Designing a minibinder against a Ferroplasma HEPN domain protein

The chemical problem at this site is its mixed surface. On the target, a HEPN domain-containing protein from Ferroplasma, an exposed isoleucine and several tyrosines lie among arginines, serines, a histidine and an aspartate. A binder has to cover the greasy parts while compensating any polar groups it shields from water.

Target sequence: MPSRPLDWLNQSRRDLEESQDSMKNEKYEWACFAAQQSAEKAVKALYYSLNKEIWSHSISRMLSQLDEFTVNKETIEKSKELDRVYIGSRYPDYYTEGSPYEYYSIEDARRCIAYAKEIFEFCSKNIQA

Starting minibinder, 68 residues: GESREERFARKLREARREFILGLDVAASIDGDSPQIRALLRPGETLSEYLARQYVKTVERIIRDYLNQ

The predicted pose of the binder on its target:
């Protein structure tokens, strides 16, 4: 288990790379899933750097409660899209209609990767290393 | 170093924590997206979906423990 903010941030970077690789392989659902994991880990890293307890898997709610920073409203709105991705990426499931790949487009993957990169950069900039 | 019993207890504790942390995501999401609707059974709320997955996880942890 990572015990330092930089360990979490490094794992976040690896997930972001995975999302980009999945995009190249036209696995758009996996690109979205990896992007969500990257952003969540980046926010965890920032929380740990501030000695704050992790209380949610929601990226938007965790970002909105950071009193230490002014988090851009647009960043919070973008993170809500990643929150919707979380549900499909975290718990194995039998989709009622179809399979995960049917619900994620290249446009979804592009947005998820871009949003995750933005959140990663925000968290990385604000972590004291 | 971790005993079989310690691993079992840890996995149960982790499953509970992941479920509780996941419930907060449900509070931030409405159920109208195609991706979310694809996961839900008729009449199932997102919180009920998460609870169902939690039960499956606990059942797997118990099965694994009994099988060593």

All structures and binding effects here come from computation, and none has been measured. At the start, the binder's first helix runs past target Trp55, His57 and Arg61, its second lies against Tyr95 and Tyr103, and its third reaches Tyr91. All three meet target Ile87. Each design is made from the best design so far and compared with it.

Design 1. Glycine 22 to aspartate, in the binder's first helix, is predicted to be advantageous. Gly22 only grazes target His57 and Tyr86, whereas Asp22 hydrogen bonds to target Tyr86 and Tyr91 and forms a salt bridge with Arg90. Binder Glu18 gives up its own bridge to that arginine. The likely benefit is that a carboxylate now occupies a nearly empty spot lined with hydrogen bond donors and positive charge. Asp22 is carried forward.

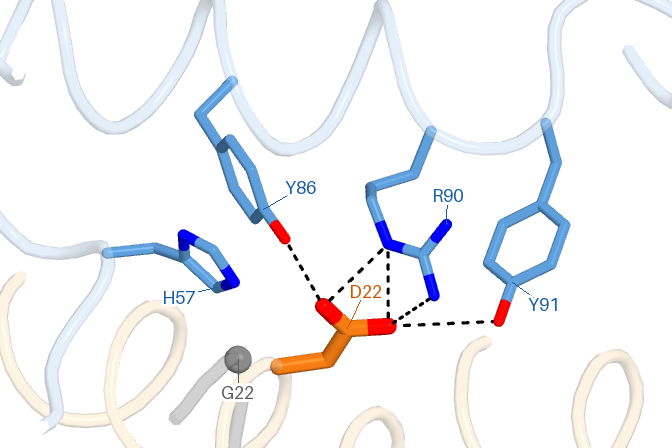
Glycine 22 to aspartate beside target His57, Tyr86, Arg90 and Tyr91, with the old side chain in gray, the new one in orange and target residues in blue. Throughout, dashed lines are the polar contacts of just the one model drawn; the text follows the consensus of the predictions, so the two can differ.

Design 2. Threonine 57 to valine, in the third helix, is predicted to be harmless but brings no gain. Both side chains merely brush target Tyr91, so exchanging a hydroxyl for a methyl probably matters little to the interface. Thr57 stays.

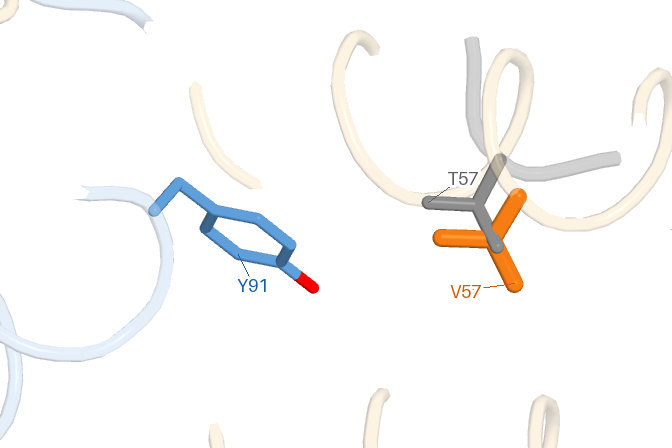
Threonine 57 to valine, with target Tyr91.

Design 3. Arginine 17 to valine together with serine 28 to tyrosine, both in the first helix, underperforms in silico. Arg17 rests against target Trp55, while valine finds no lasting partner. Ser28 hydrogen bonds to target Ser58 and Asp83, and tyrosine trades those bonds for packing against Arg61. Either loss could be responsible, and neither replacement is kept.

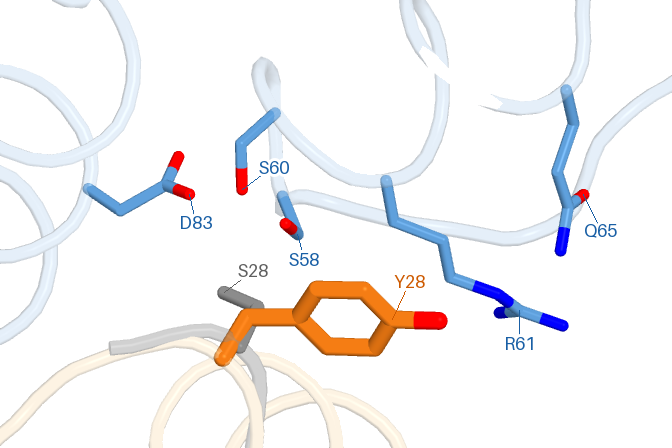
Serine 28 to tyrosine among target Ser58, Ser60, Arg61, Gln65 and Asp83.

Design 4. Isoleucine 29 to aspartate, in the loop after the first helix, gives a poorer predicted binder. Ile29 lies against target Lys80, Asp83 and Arg84. Aspartate forms a salt bridge with Arg84 but loses the other contacts, and binder Ser28 loses its bond to target Ser58. The new charge pair apparently does not repay the lost packing, and Ile29 remains.

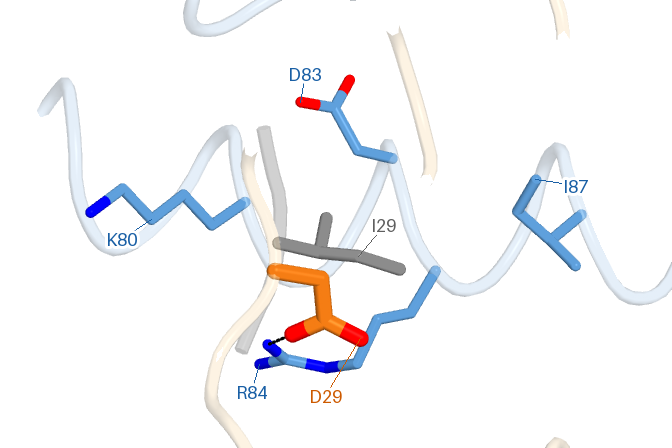
Isoleucine 29 to aspartate near target Lys80, Asp83, Arg84 and Ile87.

Design 5. Isoleucine 29 to glutamate is predicted to destabilize the complex. The longer acid also pairs with target Arg84 and also lets go of Lys80 and Asp83. Since extra reach does not rescue the charge, this position seems to prefer a hydrophobic side chain lying along the carbon stems of its charged neighbors. Isoleucine is retained.

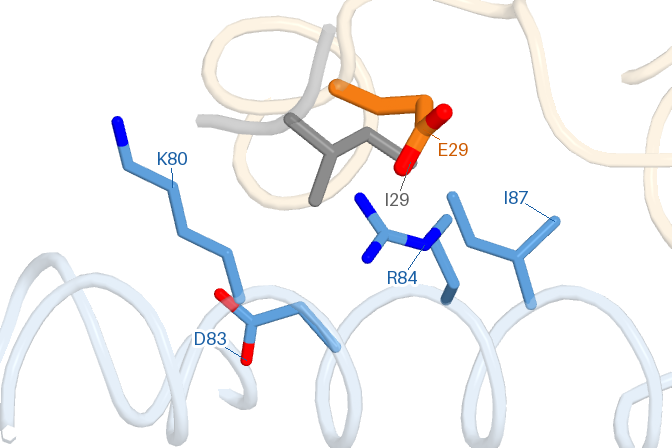
Isoleucine 29 to glutamate near target Lys80, Asp83, Arg84 and Ile87.

Design 6. Serine 47 to glutamate, in the third helix, is predicted to be tolerated, with essentially no change. Neither residue makes sustained contact with the target, which fits the neutral result. The replacement is not adopted.

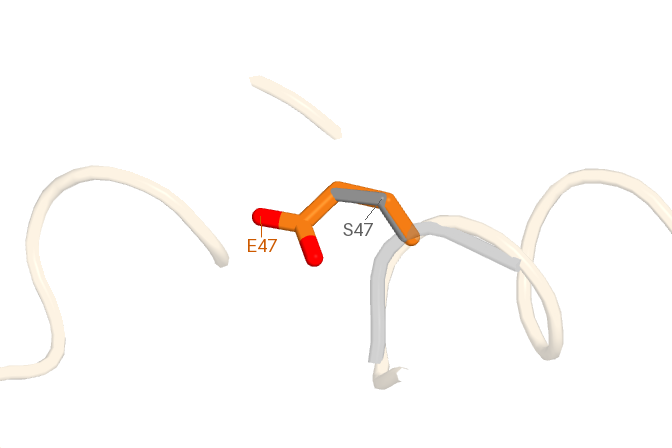
Serine 47 to glutamate, with no target residue near enough to draw.

Design 7. With aspartate 24 to glutamate and serine 28 to threonine, both in the first helix, the design outperforms the best design so far in silico. Glu24 preserves the hydrogen bond to target Ser56 and the salt bridge with Arg61, though a backbone hydrogen bond with Arg61 goes. Thr28 still bonds to target Asp83 but no longer to Ser58. Elsewhere, binder Glu18 settles against target His57, binder Ile29 reaches target Ile87, and the backbone of binder Ala38 bonds to that of target Glu97. The gain may come from better overall seating, and it cannot be assigned to either replacement alone. Both are carried forward.

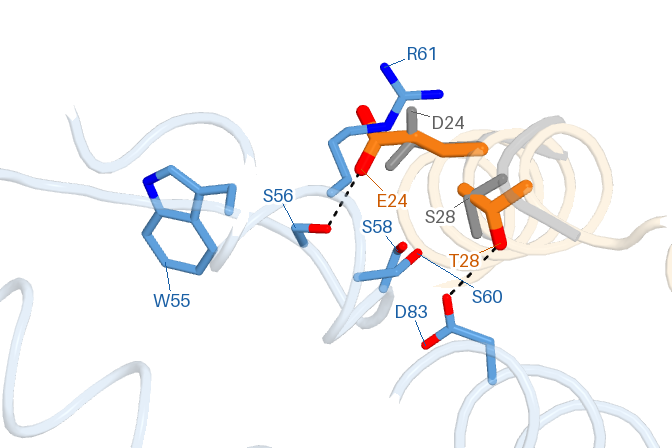
Aspartate 24 to glutamate and serine 28 to threonine, with target Trp55, Ser56, Ser58, Ser60, Arg61 and Asp83.

Design 8. Valine 25 to leucine, in the first helix, is predicted to be severely damaging. Both residues sit among target His57, Ser58, Asp83, Tyr86 and Ile87, but with leucine the neighbors shift. Binder Asp22 switches its hydrogen bond from target Tyr86 to Tyr91, binder Thr28 loses target Asp83, and binder Ile29 leaves target Ile87. This suggests a pocket so snug that an extra carbon disturbs everything around it. Val25 stays.

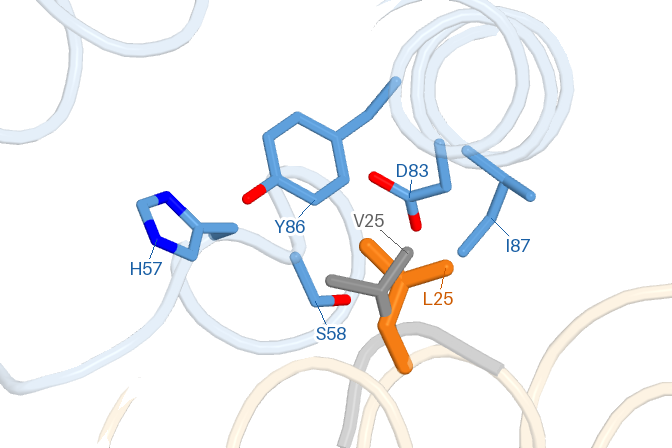
Valine 25 to leucine among target His57, Ser58, Asp83, Tyr86 and Ile87.

Design 9. Aspartate 22 to leucine plus valine 25 to arginine makes a far poorer predicted binder. The binder cannot be placed reliably, so its new contacts are unknown. Leucine cannot reproduce the polar bonds to target Tyr86 and Arg90, and arginine is probably too large for the valine's pocket, but their shares of the damage cannot be separated. Both are discarded.

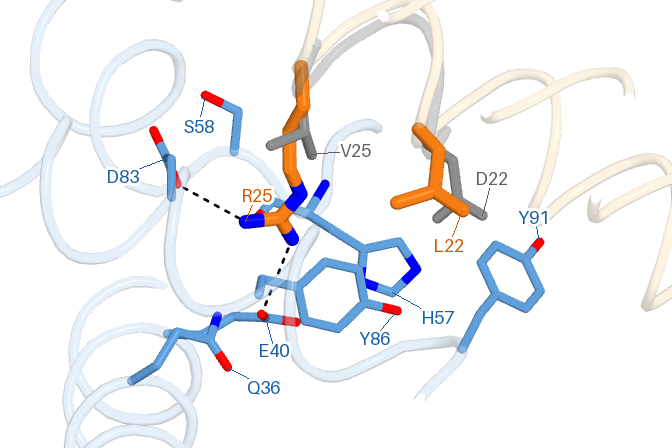
Aspartate 22 to leucine and valine 25 to arginine, with target residues including His57, Ser58, Asp83, Tyr86 and Tyr91.

Design 10. Leucine 50 to tyrosine, in the third helix, is predicted to destabilize the complex greatly. Leu50 simply rests on target Ile87. Tyrosine keeps that contact, bonds to the Ile87 backbone and extends to target Arg90 and Tyr91, so the contacts alone do not explain the result. Crowding beside the partners of binder Asp22 is one possibility. Leu50 is retained.

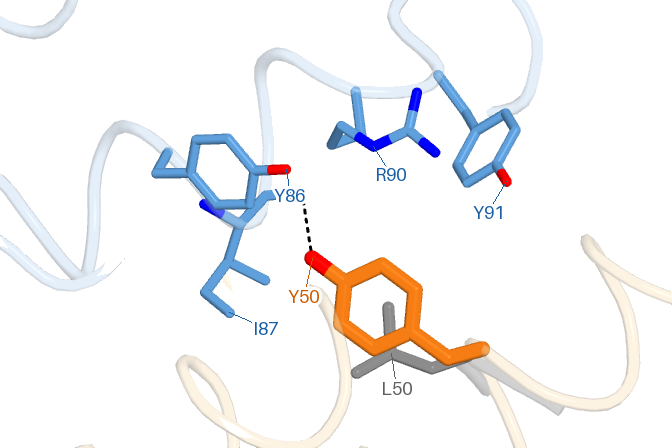
Leucine 50 to tyrosine beside target Tyr86, Ile87, Arg90 and Tyr91.

Design 11. Combining aspartate 22 to phenylalanine with leucine 39 to asparagine, the latter in the second helix, underperforms by a wide margin in silico. No trustworthy bound arrangement emerges. The pair removes both the carboxylate facing target Arg90 and the hydrophobic side chain covering target Ile87 and Tyr95. Either could matter, and neither replacement goes forward.

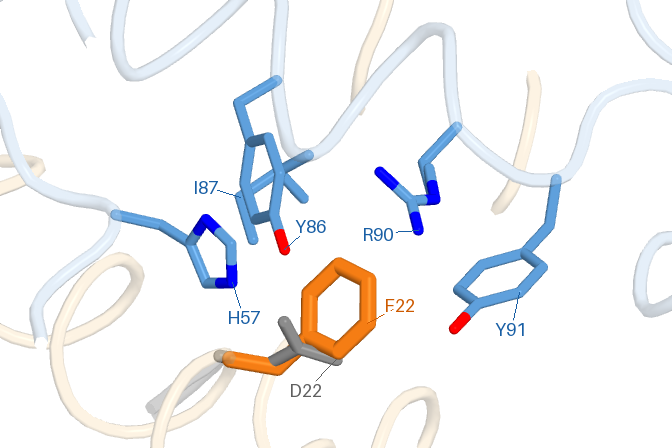
Aspartate 22 to phenylalanine, with target His57, Tyr86, Ile87, Arg90 and Tyr91.

Design 12. Aspartate 22 to glycine, a return to the starting residue, is predicted to be very harmful. The bonds from this position to target Tyr86 and Arg90 vanish, leaving a faint touch on Ile87. Binder Glu18 resumes its salt bridge with Arg90, apparently an inadequate substitute. This single replacement supports the importance of Asp22, which stays.

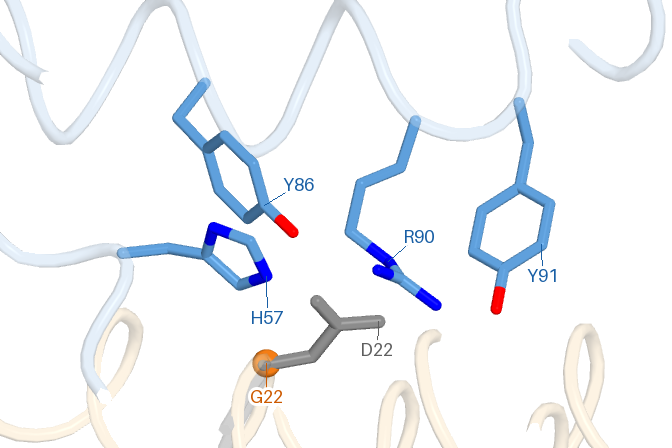
Aspartate 22 to glycine beside target His57, Tyr86, Arg90 and Tyr91.

Design 13. Glutamate 18 to glutamine, in the first helix, is predicted to be damaging. Glu18 lies against target His57 and hydrogen bonds to it, while the neutral amide turns toward Tyr86 and Arg90. Binder Arg17 also comes off target Trp55. The acid may help hold this end of the helix in place, and it is kept.

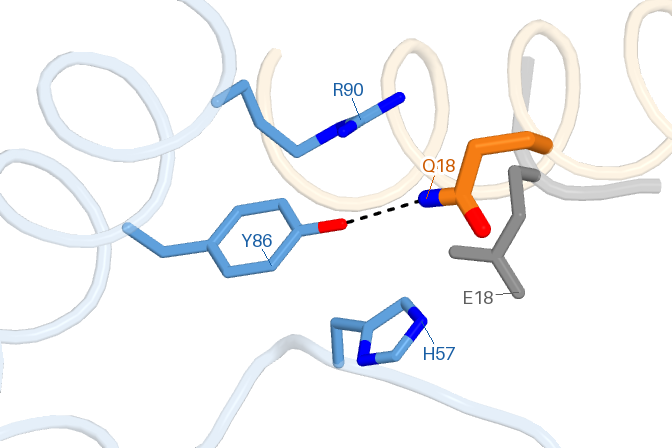
Glutamate 18 to glutamine near target His57, Tyr86 and Arg90.

Design 14. Proline 34 to arginine, early in the second helix, yields a poorer predicted binder. Arginine makes fuller contact with target Tyr103 than proline does, but binder Glu18 no longer packs against target His57, and binder Ala38 loses its backbone bond to target Glu97. Proline often suits the first turn of a helix, so its rigidity may be worth more than the added contact. Pro34 remains.

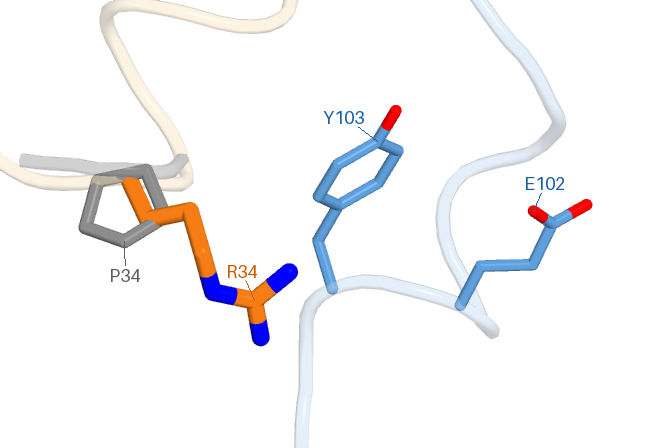
Proline 34 to arginine, with target Glu102 and Tyr103.

Design 15. Leucine 46 to valine, in the third helix, is predicted to be neutral. Valine sits against target Ile87, which leucine only skims. The Glu18 and Ala38 contacts lost in design 14 disappear here too, so those losses need not mean a penalty. With no clear gain, Leu46 stays.

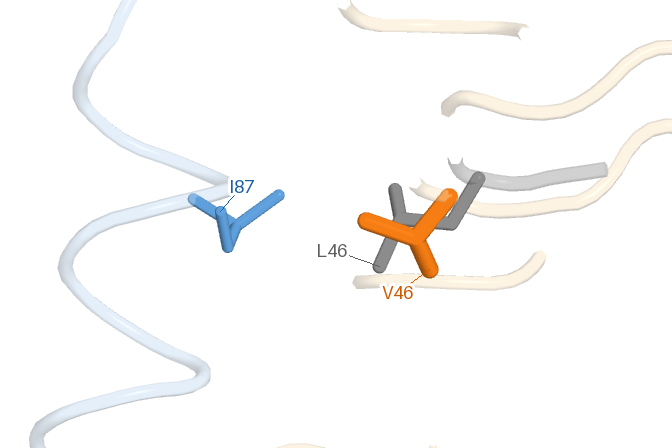
Leucine 46 to valine next to target Ile87.

Design 16. Leucine 39 to isoleucine, along with leucine 40 to valine in the following loop, underperforms in silico. Leu39 covers target Ile87 and Tyr95 and makes a backbone hydrogen bond with Thr96. Isoleucine hardly reaches the first two and loses the bond, while Val40 drops a marginal contact with Thr96. Branching close to the backbone may fit poorly here, though neither replacement is tested alone. Both leucines are kept.

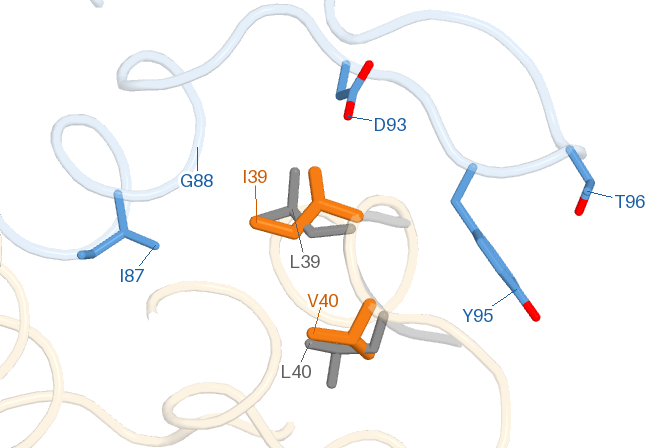
Leucine 39 to isoleucine and leucine 40 to valine, with target Ile87, Gly88, Asp93, Tyr95 and Thr96.

Design 17. Glutamine 53 to lysine, in the third helix, is predicted to be strongly destabilizing. Gln53 lies on target Tyr91, and lysine touches both Tyr91 and Tyr94, so a lack of local packing is not the explanation. More plausibly, a positive charge is costly to shield from water here, not far from target Arg90. Lysine is not adopted.

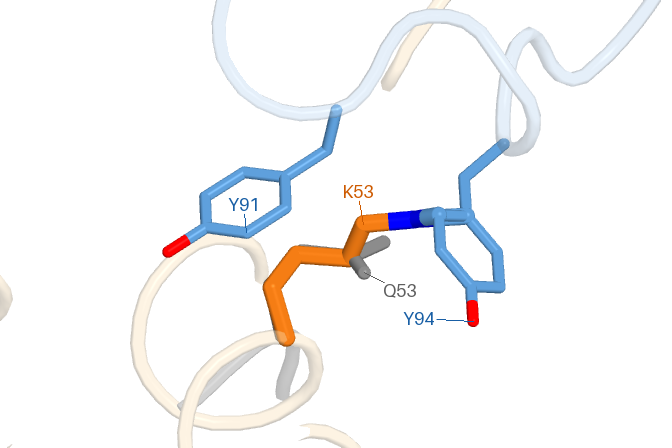
Glutamine 53 to lysine beside target Tyr91 and Tyr94.

Design 18. Valine 25 to tyrosine gives a much poorer predicted binder. There is no dependable model of the complex from which to read contacts. As with leucine, the result fits a space between target His57 and Ile87 that has little room beyond what valine fills. Val25 is retained.

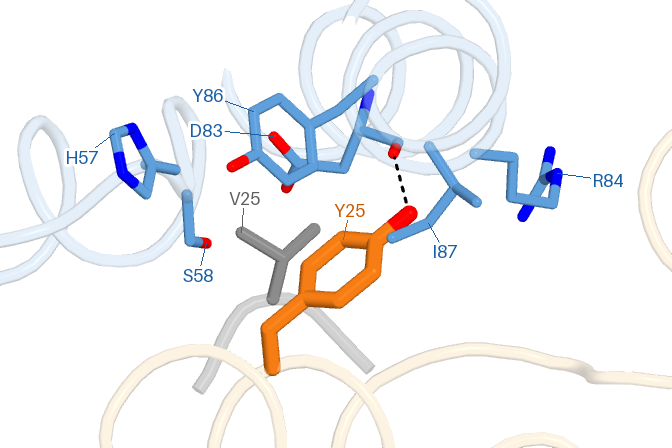
Valine 25 to tyrosine among target His57, Ser58, Asp83, Arg84, Tyr86 and Ile87.

Design 19. Glutamine 53 to methionine is predicted to stabilize the complex. Methionine extends the contact from target Tyr91 to Tyr94, and binder Lys56 also comes to rest on Tyr94, although binder Leu39 slips off target Ile87. Lysine at position 53 reaches the same rings with the opposite outcome, which suggests that they favor an uncharged, hydrophobic partner at this position. Met53 is carried forward.

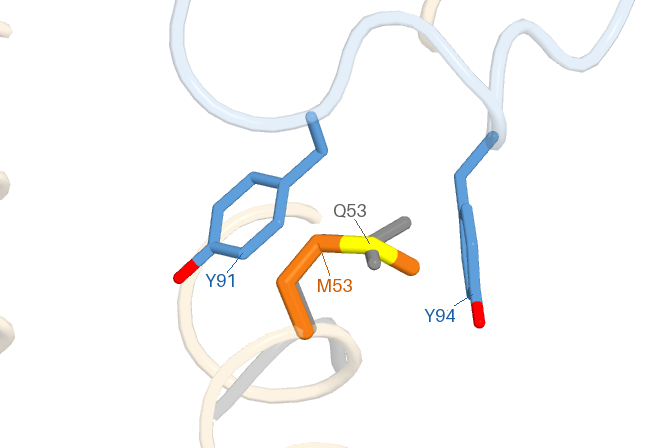
Glutamine 53 to methionine beside target Tyr91 and Tyr94.

Design 19 is the best overall. It combines glycine 22 to aspartate, aspartate 24 to glutamate, serine 28 to threonine and glutamine 53 to methionine. It is a far better predicted binder than the starting design, and its interface is modelled with confidence.

Final sequence: GESREERFARKLREARREFILDLEVAATIDGDSPQIRALLRPGETLSEYLARMYVKTVERIIRDYLNQ

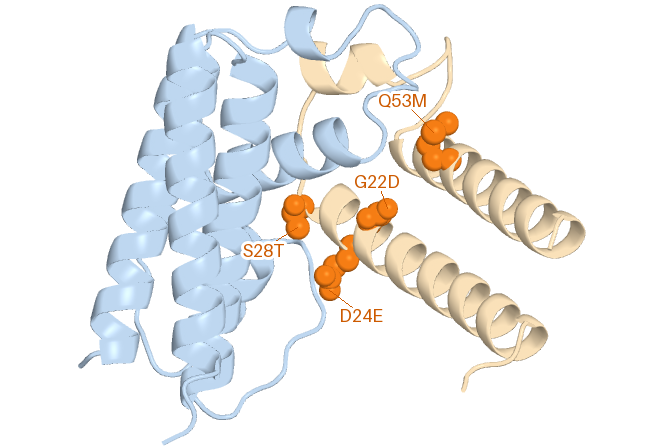
The whole final complex, with the target in pale blue, the binder in pale orange and side chains that differ from the start as orange spheres.

So what does this target want? The predictions favor a compact hydrophobic center bordered by well-placed polar groups. On the binder's first helix, that means a small valine at 25, an aspartate at 22 for target Tyr86 and Arg90, and a glutamate at 18 for target His57. Binder Glu24 and Thr28, favored as a pair, serve target Ser56, Arg61 and Asp83.

Around that center, the predictions favor aliphatic side chains: isoleucine at 29 and leucine at 50 against target Ile87, probably leucine at 39 against target Tyr95, and methionine at 53 across target Tyr91 and Tyr94. Proline is preferred to arginine at 34. Binder Gln35 and Ala38 hydrogen bond to the target in the model, but neither is varied, while positions 46, 47 and 57 tolerate the replacements tried.

The things to avoid, by these predictions, are extra bulk at 25, tyrosine at 50, loss of the acid at 18 or 22, an acid at 29 and lysine at 53. Several of these add an attractive-looking contact, so weigh each new contact against the packing it displaces and the charge it may bury.